A phenylalanine near the end of a helix lies at the heart of this site on the alpha-ketoglutarate-dependent dioxygenase AlkB from Actinomycetota. The binder is a nanobody, with residues numbered sequentially along each chain rather than by an antibody scheme. Nothing here is measured: structures and binding effects alike are computed predictions.

Target sequence: MTLFDRGDVRQLLPYDGEVWYHTDVFTLTEAREHLIALVDETPWESRNIVLFGREVPQPRLACWYGDRAYTYSGLTLEPRDFTPRLRELAEVAAGFADCSFNTVLANLYRDGHDSMGWHADDERELGSEPVIASLSFGAVRRFRFRHRESREVVEVALEPGSVLVMRGLTQHCWMHDLPKTTKVTEPRVNLTFRHIA

Starting nanobody: EVQLVESGGGVVQPGGSLRLSCAASGFTSGIKFIYWYRQAAGIERELIARILTNKPIYYVDSVKGRFTISRDNSENTMYLQMNSLRAEDTGLYYCAAFSASIELGIAAYYWGQGTLVTVSS

Modelled complex:
């Protein structure tokens, strides 16, 4: 229970990047309503990756929205128009990030068996110092940053109704992941907003 | 110096109306979000309304249809219009704002000191 909810913001990275974490951006009631609506409204897709010569499903479901197609590894993701809910959430994300966004990747982690491996958002179409806003709904999940050179690890528990803003040198100098866990049985939805030129 | 100053609180009978104001000064970047909170005696502060720029985006269920949050485009003044007031609306009402500038490296919340609203017969 929070005795006083002042809306908190913290810079998470000690150097070579900027990651601002905002809690209680949405009330728990709002966050639950968004979670339910997003799970129901989103045409979730399952896609395969190749691992050790075998085709296995990605450990999460996703859906791409915006005004740009996204192509990687020979696969082009066809964009869908923002729904009214996603347009509203893009505006909230833009307010915290102080920039506009034209795309969003919705991710569904069905339970703790779903994950996201170590990576950086460093694709060319994102620019040299991308600003990325990630909204979280549902189950709390660990999220980790690892510095590419020093190997220092920074962790945060991503709470429902929070916003994570990554900017500066973050994608150049740090990797991030969302590890599997047997302790979480409830779903998490993440909305990752980006600007693609 | 950044300041938020609330005004417009007072004593009103049940069924009455009040309009709270929140005057903002000293902001170097635009205000992105404006909030109204209330705190009744002995309980924790509750978010009651939120506006993004000029668009209301949240009201708690207990005030929906009775309270309206708004912002004056020509002034840095924000308002909470409170209609059909009830005894349970009694409390200290706080204005808060979030301001951000990527260029200036600013991301911060600011709070007013509050204005008292008493609804009693």
């Amino acid at each position: 229970m929070t005795l006083f909810d002042r809306g908190d913001v913290r810079q998470l990275l000690p150097y070579d990047g900027e990651v601002w974490y905002h809690t209680d951006v949405f009330t728990l009631t709002e966050a639950r309503e968004h979670l339910i609506a997003l799970v129901d409204e989103t045409p979730w897709e399952s896609r395969n990756i190749v691992l050790f010569g075998r085709e296995v499903p990605q450990p999460r479901l996703a859906c791409w929205y915006g005004d740009r197609a996204y192509t990687y590894s020979g696969l082009t993701l066809e964009p869908r128009d923002f729904t009214p809910r996603l347009r509203e959430l893009a505006e909230v994300a833009a307010g915290f990030a102080d920039c506009s966004f034209n795309t969003v990747l919705a991710n569904l982690y069905r339970d703790g068996h779903d994950s996201m491996g170590w990576h950086a958002d460093d694709e060319r179409e994102l620019g040299s110092e991308p600003v990325i806003a990630s909204l979280s709904f549902g189950a709390v999940r660990r999220f980790r940053f690892r510095h590419r050179e020093s190997r220092e690890v920074v962790e945060v528990a991503l709470e429902p109704g929070s916003v994570l803003v990554m900017r500066g040198l973050t994608q150049h100098c740090w990797m991030h992941d969302l590890p599997k866990t047997t302790k979480v049985t409830e779903p998490r939805v993440n909305l990752t907003f980006r600007h693609i030129a | 110096e950044v300041q938020l100053v609330e005004s417009g609180g007072g004593v009103v009978q049940p069924g009455g109306s009040l309009r709270l104001s929140c005057a903002a000064s000293g902001f170097t970047s635009g205000i992105k979000f404006i909030y109204w909170y209330r705190q009744a005696a002995g309980i924790e502060r509750e978010l009651i309304a939120r506006i993004l720029t000029n668009k209301p985006i949240y009201y708690v269920d207990s005030v929906k249809g009775r309270f309206t949050i708004s912002r004056d485009n020509s002034e840095n003044t924000m308002y909470l219009q409170m209609n059909s007031l009830r005894a349970e609306d009694t409390g200290l009402y706080y204005c808060a704002a979030f301001s951000a500038s990527i260029e200036l490296g600013i991301a911060a919340y600011y709070w007013g000191q509050g204005t008292l609203v008493t609804v009693s017969s």

That phenylalanine, target Phe96, meets binder Phe33 and Phe98. Each mutant is made from the best nanobody so far, the parent sequence, and compared with it.

Q: Binder Ala100, in CDR3, grazes target Gly95, Phe96 and Asp98. What does p.Ala100Gly do?

A: It is predicted to destabilize the complex greatly, and no reliable pose emerges. Such light contacts hardly explain the loss, though glycine may leave the loop too flexible.

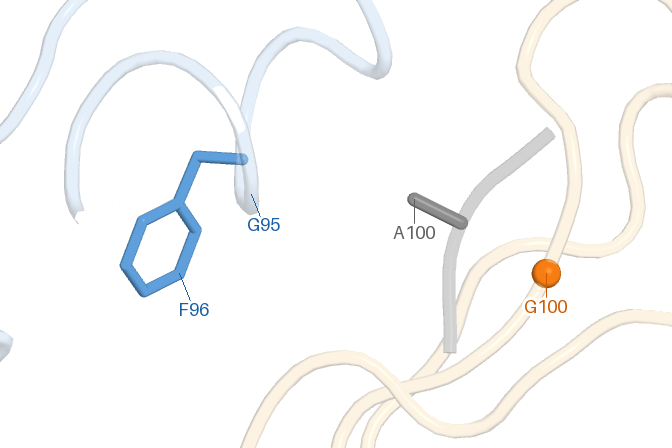
The edit p.Ala100Gly is overlaid on the parent pose near target Gly95 and Phe96, with the old side chain gray, the new orange and target residues blue. The close-ups each come from a single predicted structure, whose polar contacts are dashed; the text counts only contacts that most of the models share.

Q: In CDR2, binder Ile57 just reaches target Glu30, Glu88 and Val92. How does p.Ile57Val fare?

A: Predicted affinity falls sharply, and the mutant cannot be placed with confidence. The contacts do not show why one methyl group matters so much.

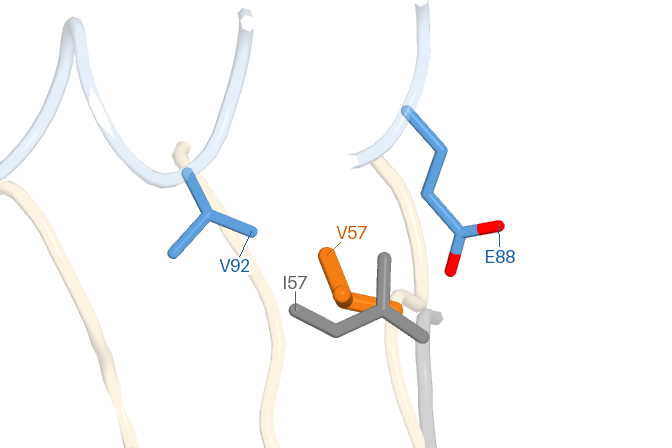
The edit p.Ile57Val is shown beside target Glu88 and Val92.

Q: In CDR3, binder Ile102 rests against target Asp98 and Val131, its backbone hydrogen-bonding to that aspartate, while binder Ala107 skims target Val9 and His22. What follows from p.Ile102Arg+p.Ala107Ser?

A: Predicted binding is improved, and both edits enter the parent sequence. Arg102 keeps the isoleucine's contacts, and Ser107 settles against target Trp20. The added contact may help, as may a positive charge near target Asp98, but neither edit is tested alone.

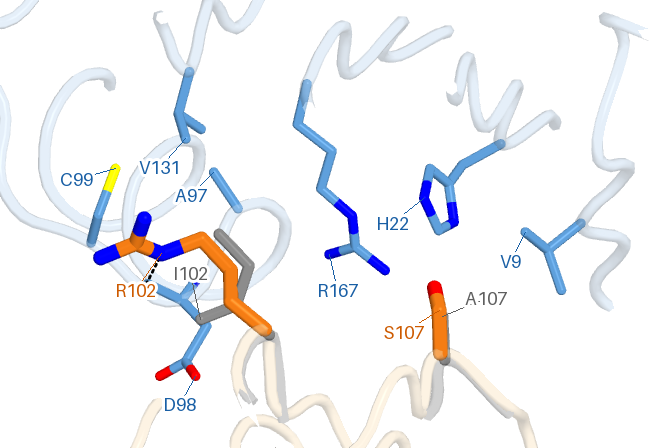
The edits p.Ile102Arg+p.Ala107Ser appear with target Val9, His22, Asp98 and Val131.

Q: Binder Arg50, in CDR2, forms a salt bridge with target Glu30 and a hydrogen bond to the target Val25 backbone. Binder Ser101, in CDR3, brushes target Asp98 and Arg167. What is the effect of p.Arg50Asn+p.Ser101Asn?

A: The mutant comes out far behind in the prediction, with no dependable pose. Short, neutral asparagine probably cannot replace the arginine's interactions, although the other edit may contribute.

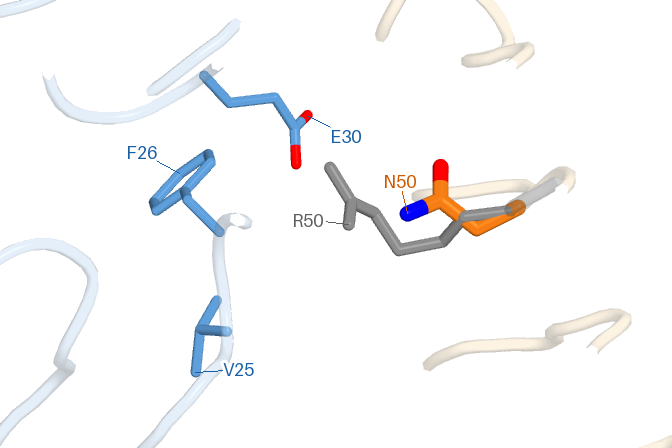
The edit p.Arg50Asn is overlaid on the parent pose near target Val25, Phe26 and Glu30.

Q: Binder Ala100 still lies lightly against target Gly95, Phe96 and Asp98. What about p.Ala100Ser?

A: Predicted binding is essentially unchanged, so alanine stays. The new hydroxyl hydrogen-bonds to the target Gly95 backbone, perhaps only repaying the cost of shedding its water.

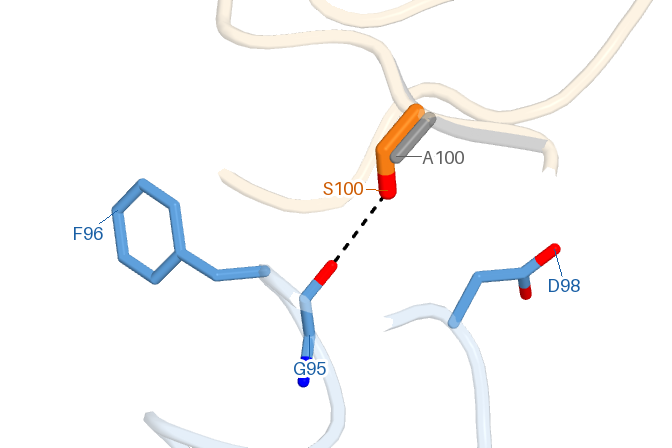
Target Gly95, Phe96 and Asp98 are drawn around p.Ala100Ser.

Q: In CDR2, binder Asn54 has no lasting target contact, and binder Lys55 forms a salt bridge with target Glu91. How does p.Asn54Lys+p.Lys55Gly compare?

A: The pair is predicted to stabilize the complex and is carried forward. The salt bridge goes, but the Lys54 backbone hydrogen-bonds to target Glu91, and binder Thr53 now meets target Glu88 and Glu91. The loop may fit this helix better with a glycine in it, though the two edits cannot be separated.

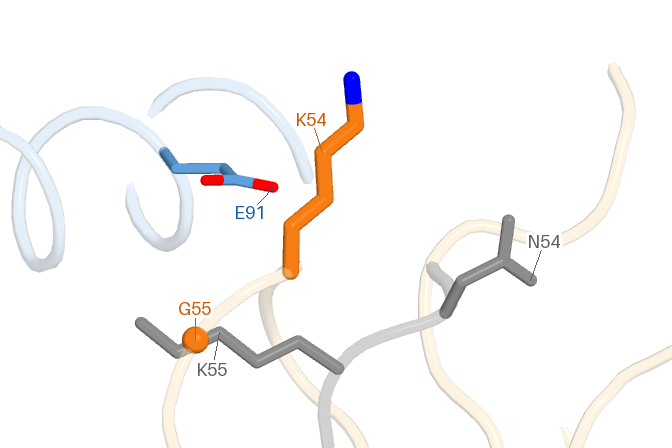
The edits p.Asn54Lys+p.Lys55Gly appear near target Glu91, with the old binder overlaid on the new pose.

Q: Binder Pro56, in CDR2, makes only glancing contact with target Glu88. What happens with p.Pro56Asn?

A: Predicted affinity holds about level, and the edit is not kept. Asn56 lies against target Glu88 and hydrogen-bonds to it. However, binder Thr53 loses that glutamate and binder Lys54 loses its backbone bond to target Glu91, so gains and losses may cancel.

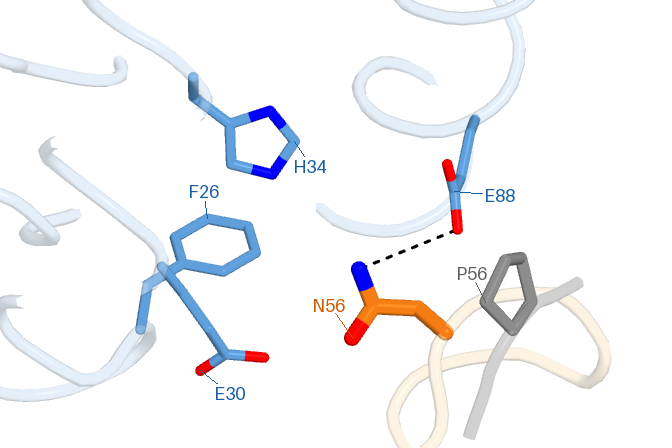
The edit p.Pro56Asn is shown with target Phe26, Glu30, His34 and Glu88.

Q: Binder Lys54 hydrogen-bonds to target Glu91 through its backbone. What does p.Lys54His do?

A: The predicted effect is about neutral, and lysine remains. His54 keeps the backbone bond and adds packing and another hydrogen bond to the same glutamate. These may merely offset the loss of a positive charge near an acidic surface.

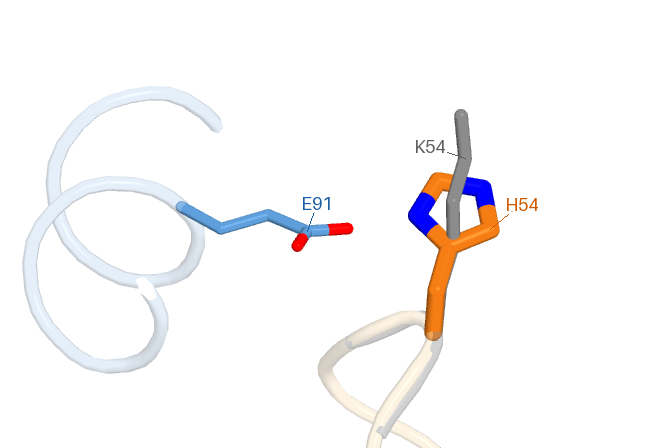
Target Glu91 is drawn beside p.Lys54His.

Q: Binder Arg50 links target Glu30 and the target Val25 backbone. How does p.Arg50Asp fare?

A: Predicted binding is greatly reduced, and the mutant's placement is uncertain. Aspartate probably forfeits both interactions and repels the glutamate. This single edit shows that replacing Arg50 can be enough for a large predicted loss.

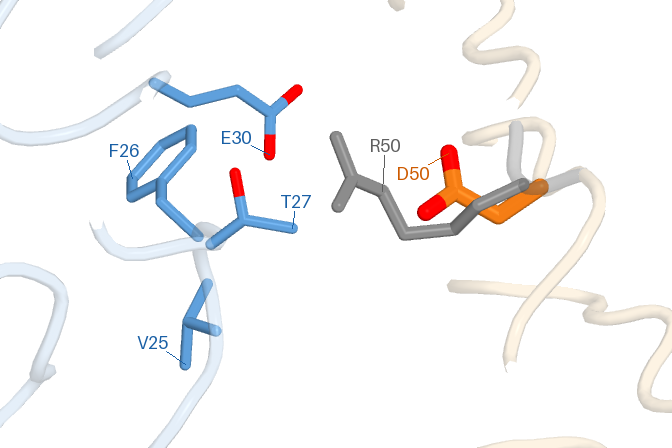
The edit p.Arg50Asp is overlaid on the parent pose near target Val25, Thr27 and Glu30.

Q: In CDR3, binder Phe98 sits against target His22 and Phe96. Binder Arg102 touches target Asp98, Cys99 and Val131, with a backbone bond to the aspartate. What follows from p.Phe98Pro+p.Arg102Ser?

A: The predicted effect is strongly negative, with no trustworthy pose. Proline removes an aromatic ring and constrains the backbone, while serine offers little packing surface. Either or both could be responsible.

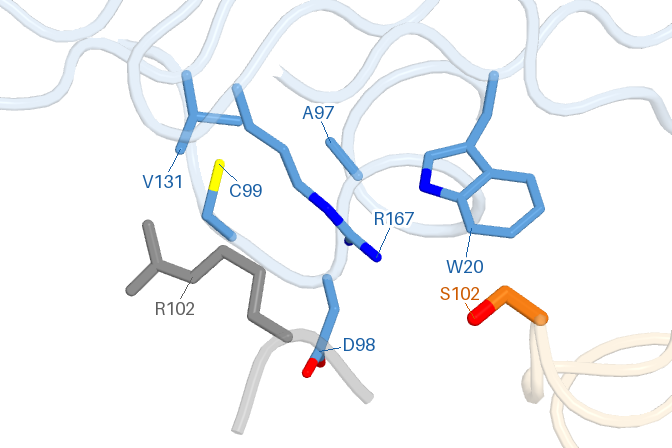
The edit p.Arg102Ser is overlaid on the parent pose near target Asp98, Cys99 and Val131.

Q: Also in CDR3, binder Gly105 grazes target Arg167, and binder Tyr109 covers target Gly7 and Val9. What is the effect of p.Gly105Trp+p.Tyr109Ser?

A: Predicted affinity falls steeply, and no convincing arrangement of the complex is found. Tryptophan may crowd the loop, and serine may leave the tyrosine's patch bare, but their shares are unknown.

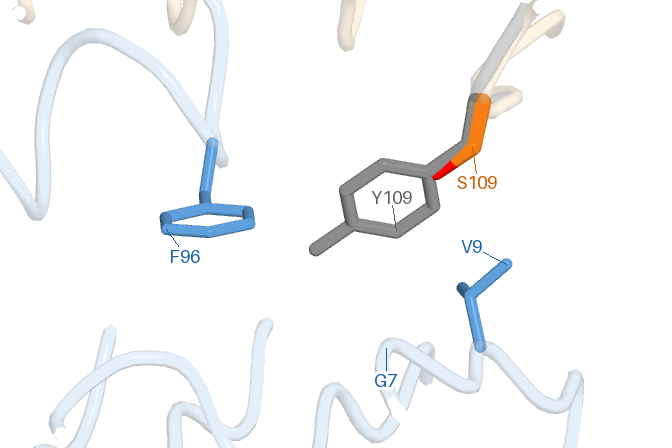
The edit p.Tyr109Ser is overlaid on the parent pose near target Gly7, Val9 and Phe96.

Q: Binder Pro56 still only brushes target Glu88. What happens with p.Pro56Leu?

A: This mutant comes out ahead in the prediction and becomes the parent sequence. Leu56 packs against target Glu88, although binder Thr53 loses its packing there and binder Lys54 its backbone bond to target Glu91. Asparagine incurs the same losses without a net gain, which suggests that a nonpolar side chain fits this spot better.

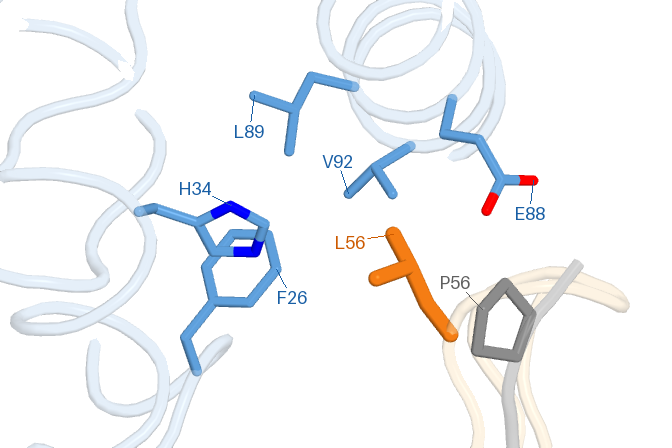
The edit p.Pro56Leu appears among target Phe26, His34, Glu88, Leu89 and Val92.

Q: Binder Leu56 now rests on target Glu88. How does p.Leu56His compare?

A: Predicted binding is reduced, so leucine stays. His56 touches target Phe26, His34 and Glu88 and hydrogen-bonds to that histidine, while binder Tyr109 loses target Val9. Burying a polar ring, together with the distant loss, may cost more than the new contacts return.

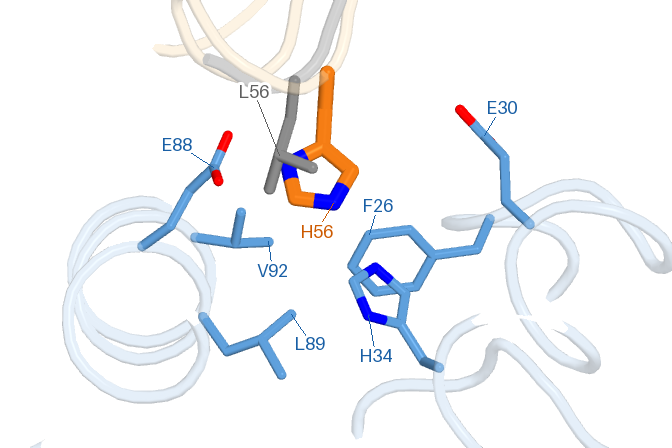
Target Phe26, His34 and Glu88 are drawn around p.Leu56His.

Q: Binder Arg102 has its backbone bond to target Asp98 and lies against it and target Val131, while binder Tyr109 contacts target Val9. What does p.Arg102Asp+p.Tyr109Lys do?

A: The pair is predicted to destabilize the complex severely. The pose shifts, and Asp102 has no steady partner. Lys109 makes a salt bridge with target Asp8 and a backbone-to-backbone hydrogen bond with target Asp5, and binder Ala100 closes on target Asp98. Repulsion between Asp102 and that last aspartate is a plausible cause, as is losing the tyrosine ring.

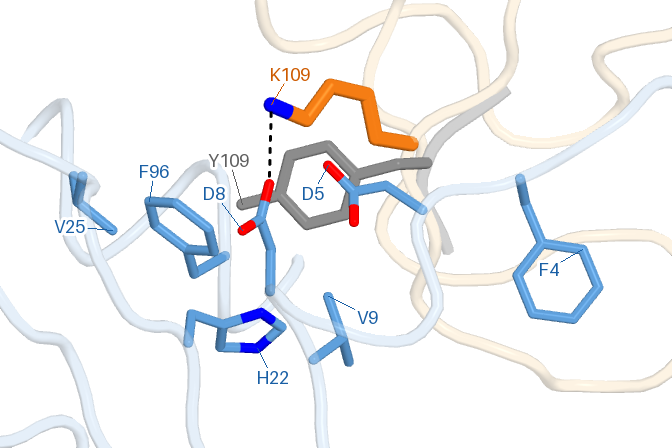
The edit p.Tyr109Lys is shown with target Asp5, Asp8 and Val9.

Q: Binder Ser107 meets target Trp20, and binder Tyr109 meets target Val9. How does p.Ser107Ala+p.Tyr109Phe fare?

A: The predicted effect is negative. Ala107 gives up target Trp20 and only skims target Val9, Phe109 moves to target Arg6 and Gly7, and binder Lys32 gains packing with target Asp98. Either missing hydroxyl might have helped to position the loop.

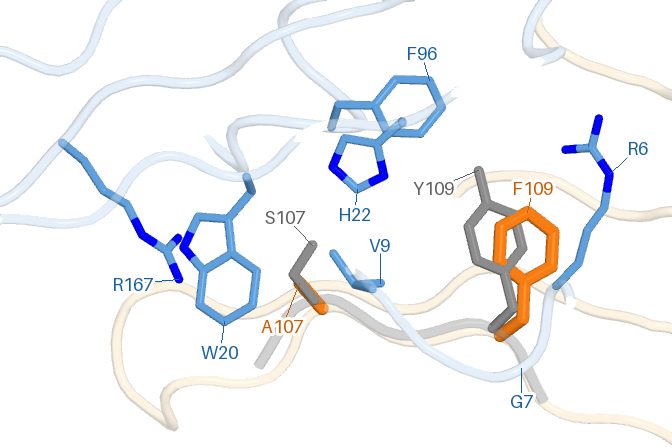
The edits p.Ser107Ala+p.Tyr109Phe appear with target Arg6, Gly7, Val9 and Trp20.

Q: With binder Tyr109 lying against target Val9, what follows from p.Tyr109Trp?

A: Predicted affinity falls, and tyrosine is retained. Trp109 leaves the valine for target Gly7, packing there and hydrogen-bonding to its backbone. The larger ring may not fit where tyrosine sits.

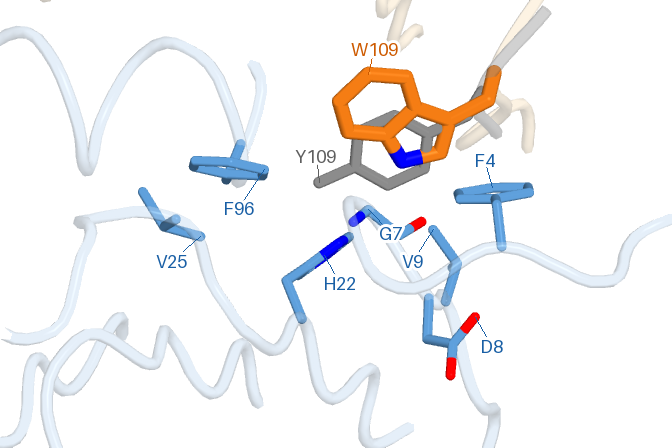
Target Gly7, Asp8 and Val9 are drawn near p.Tyr109Trp.

Q: In the current parent sequence, binder Ala100 again grazes target Gly95, Phe96 and Asp98. What does p.Ala100Ser do in this background?

A: Predicted binding is about unchanged, and the edit is left out. Serine once more hydrogen-bonds to the target Gly95 backbone. Given the glycine result, having a small side chain here seems to matter more than having a hydroxyl.

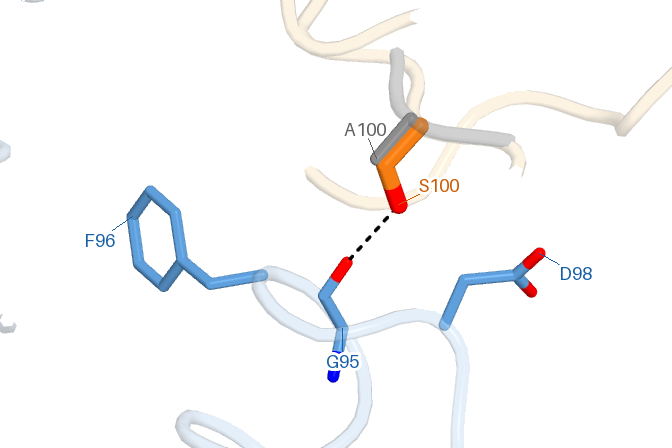
The edit p.Ala100Ser is shown beside target Gly95, Phe96 and Asp98.

The best design overall carries p.Asn54Lys+p.Lys55Gly+p.Pro56Leu+p.Ile102Arg+p.Ala107Ser. It comes out far ahead of the starting nanobody in the prediction, and its interface is modelled with confidence.

Final nanobody: EVQLVESGGGVVQPGGSLRLSCAASGFTSGIKFIYWYRQAAGIERELIARILTKGLIYYVDSVKGRFTISRDNSENTMYLQMNSLRAEDTGLYYCAAFSASRELGISAYYWGQGTLVTVSS

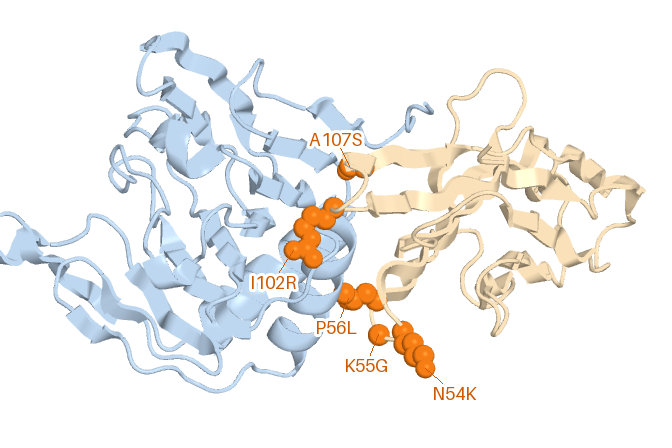
The whole final complex shows the target in pale blue, the binder in pale orange and the side chains that differ from the start as orange spheres.

Against this target, the predictions favor an aromatic center flanked by positive charges. Binder Phe33 and Phe98 gather at target Phe96, while binder Arg50 pairs with target Glu30 and binder Lys32 with target Asp98. Of these four, only Arg50 is tested alone. Further aromatics, never edited, extend the modelled interface: binder Tyr58 meets target Thr27 and Glu30, and framework Tyr37 and Trp111 meet the target's N-terminal loop.

In CDR2, the predictions favor nonpolar Leu56 against target Glu88, isoleucine kept at 57, and Lys54 together with Gly55. In CDR3, they favor alanine or serine at 100, Arg102 together with Ser107, and Tyr109 against target Val9.

They disfavor aspartate at binder position 50, trimming Ile57 or Ala100, histidine in place of Leu56, and tryptophan at 109. Short side chains at 102 and the other replacements at 109 also fare poorly, though only paired edits test them. An extra hydrogen bond is not reason enough to keep an edit: new side-chain bonds from binder positions 54, 56, 100 and 109 all fail to raise predicted affinity.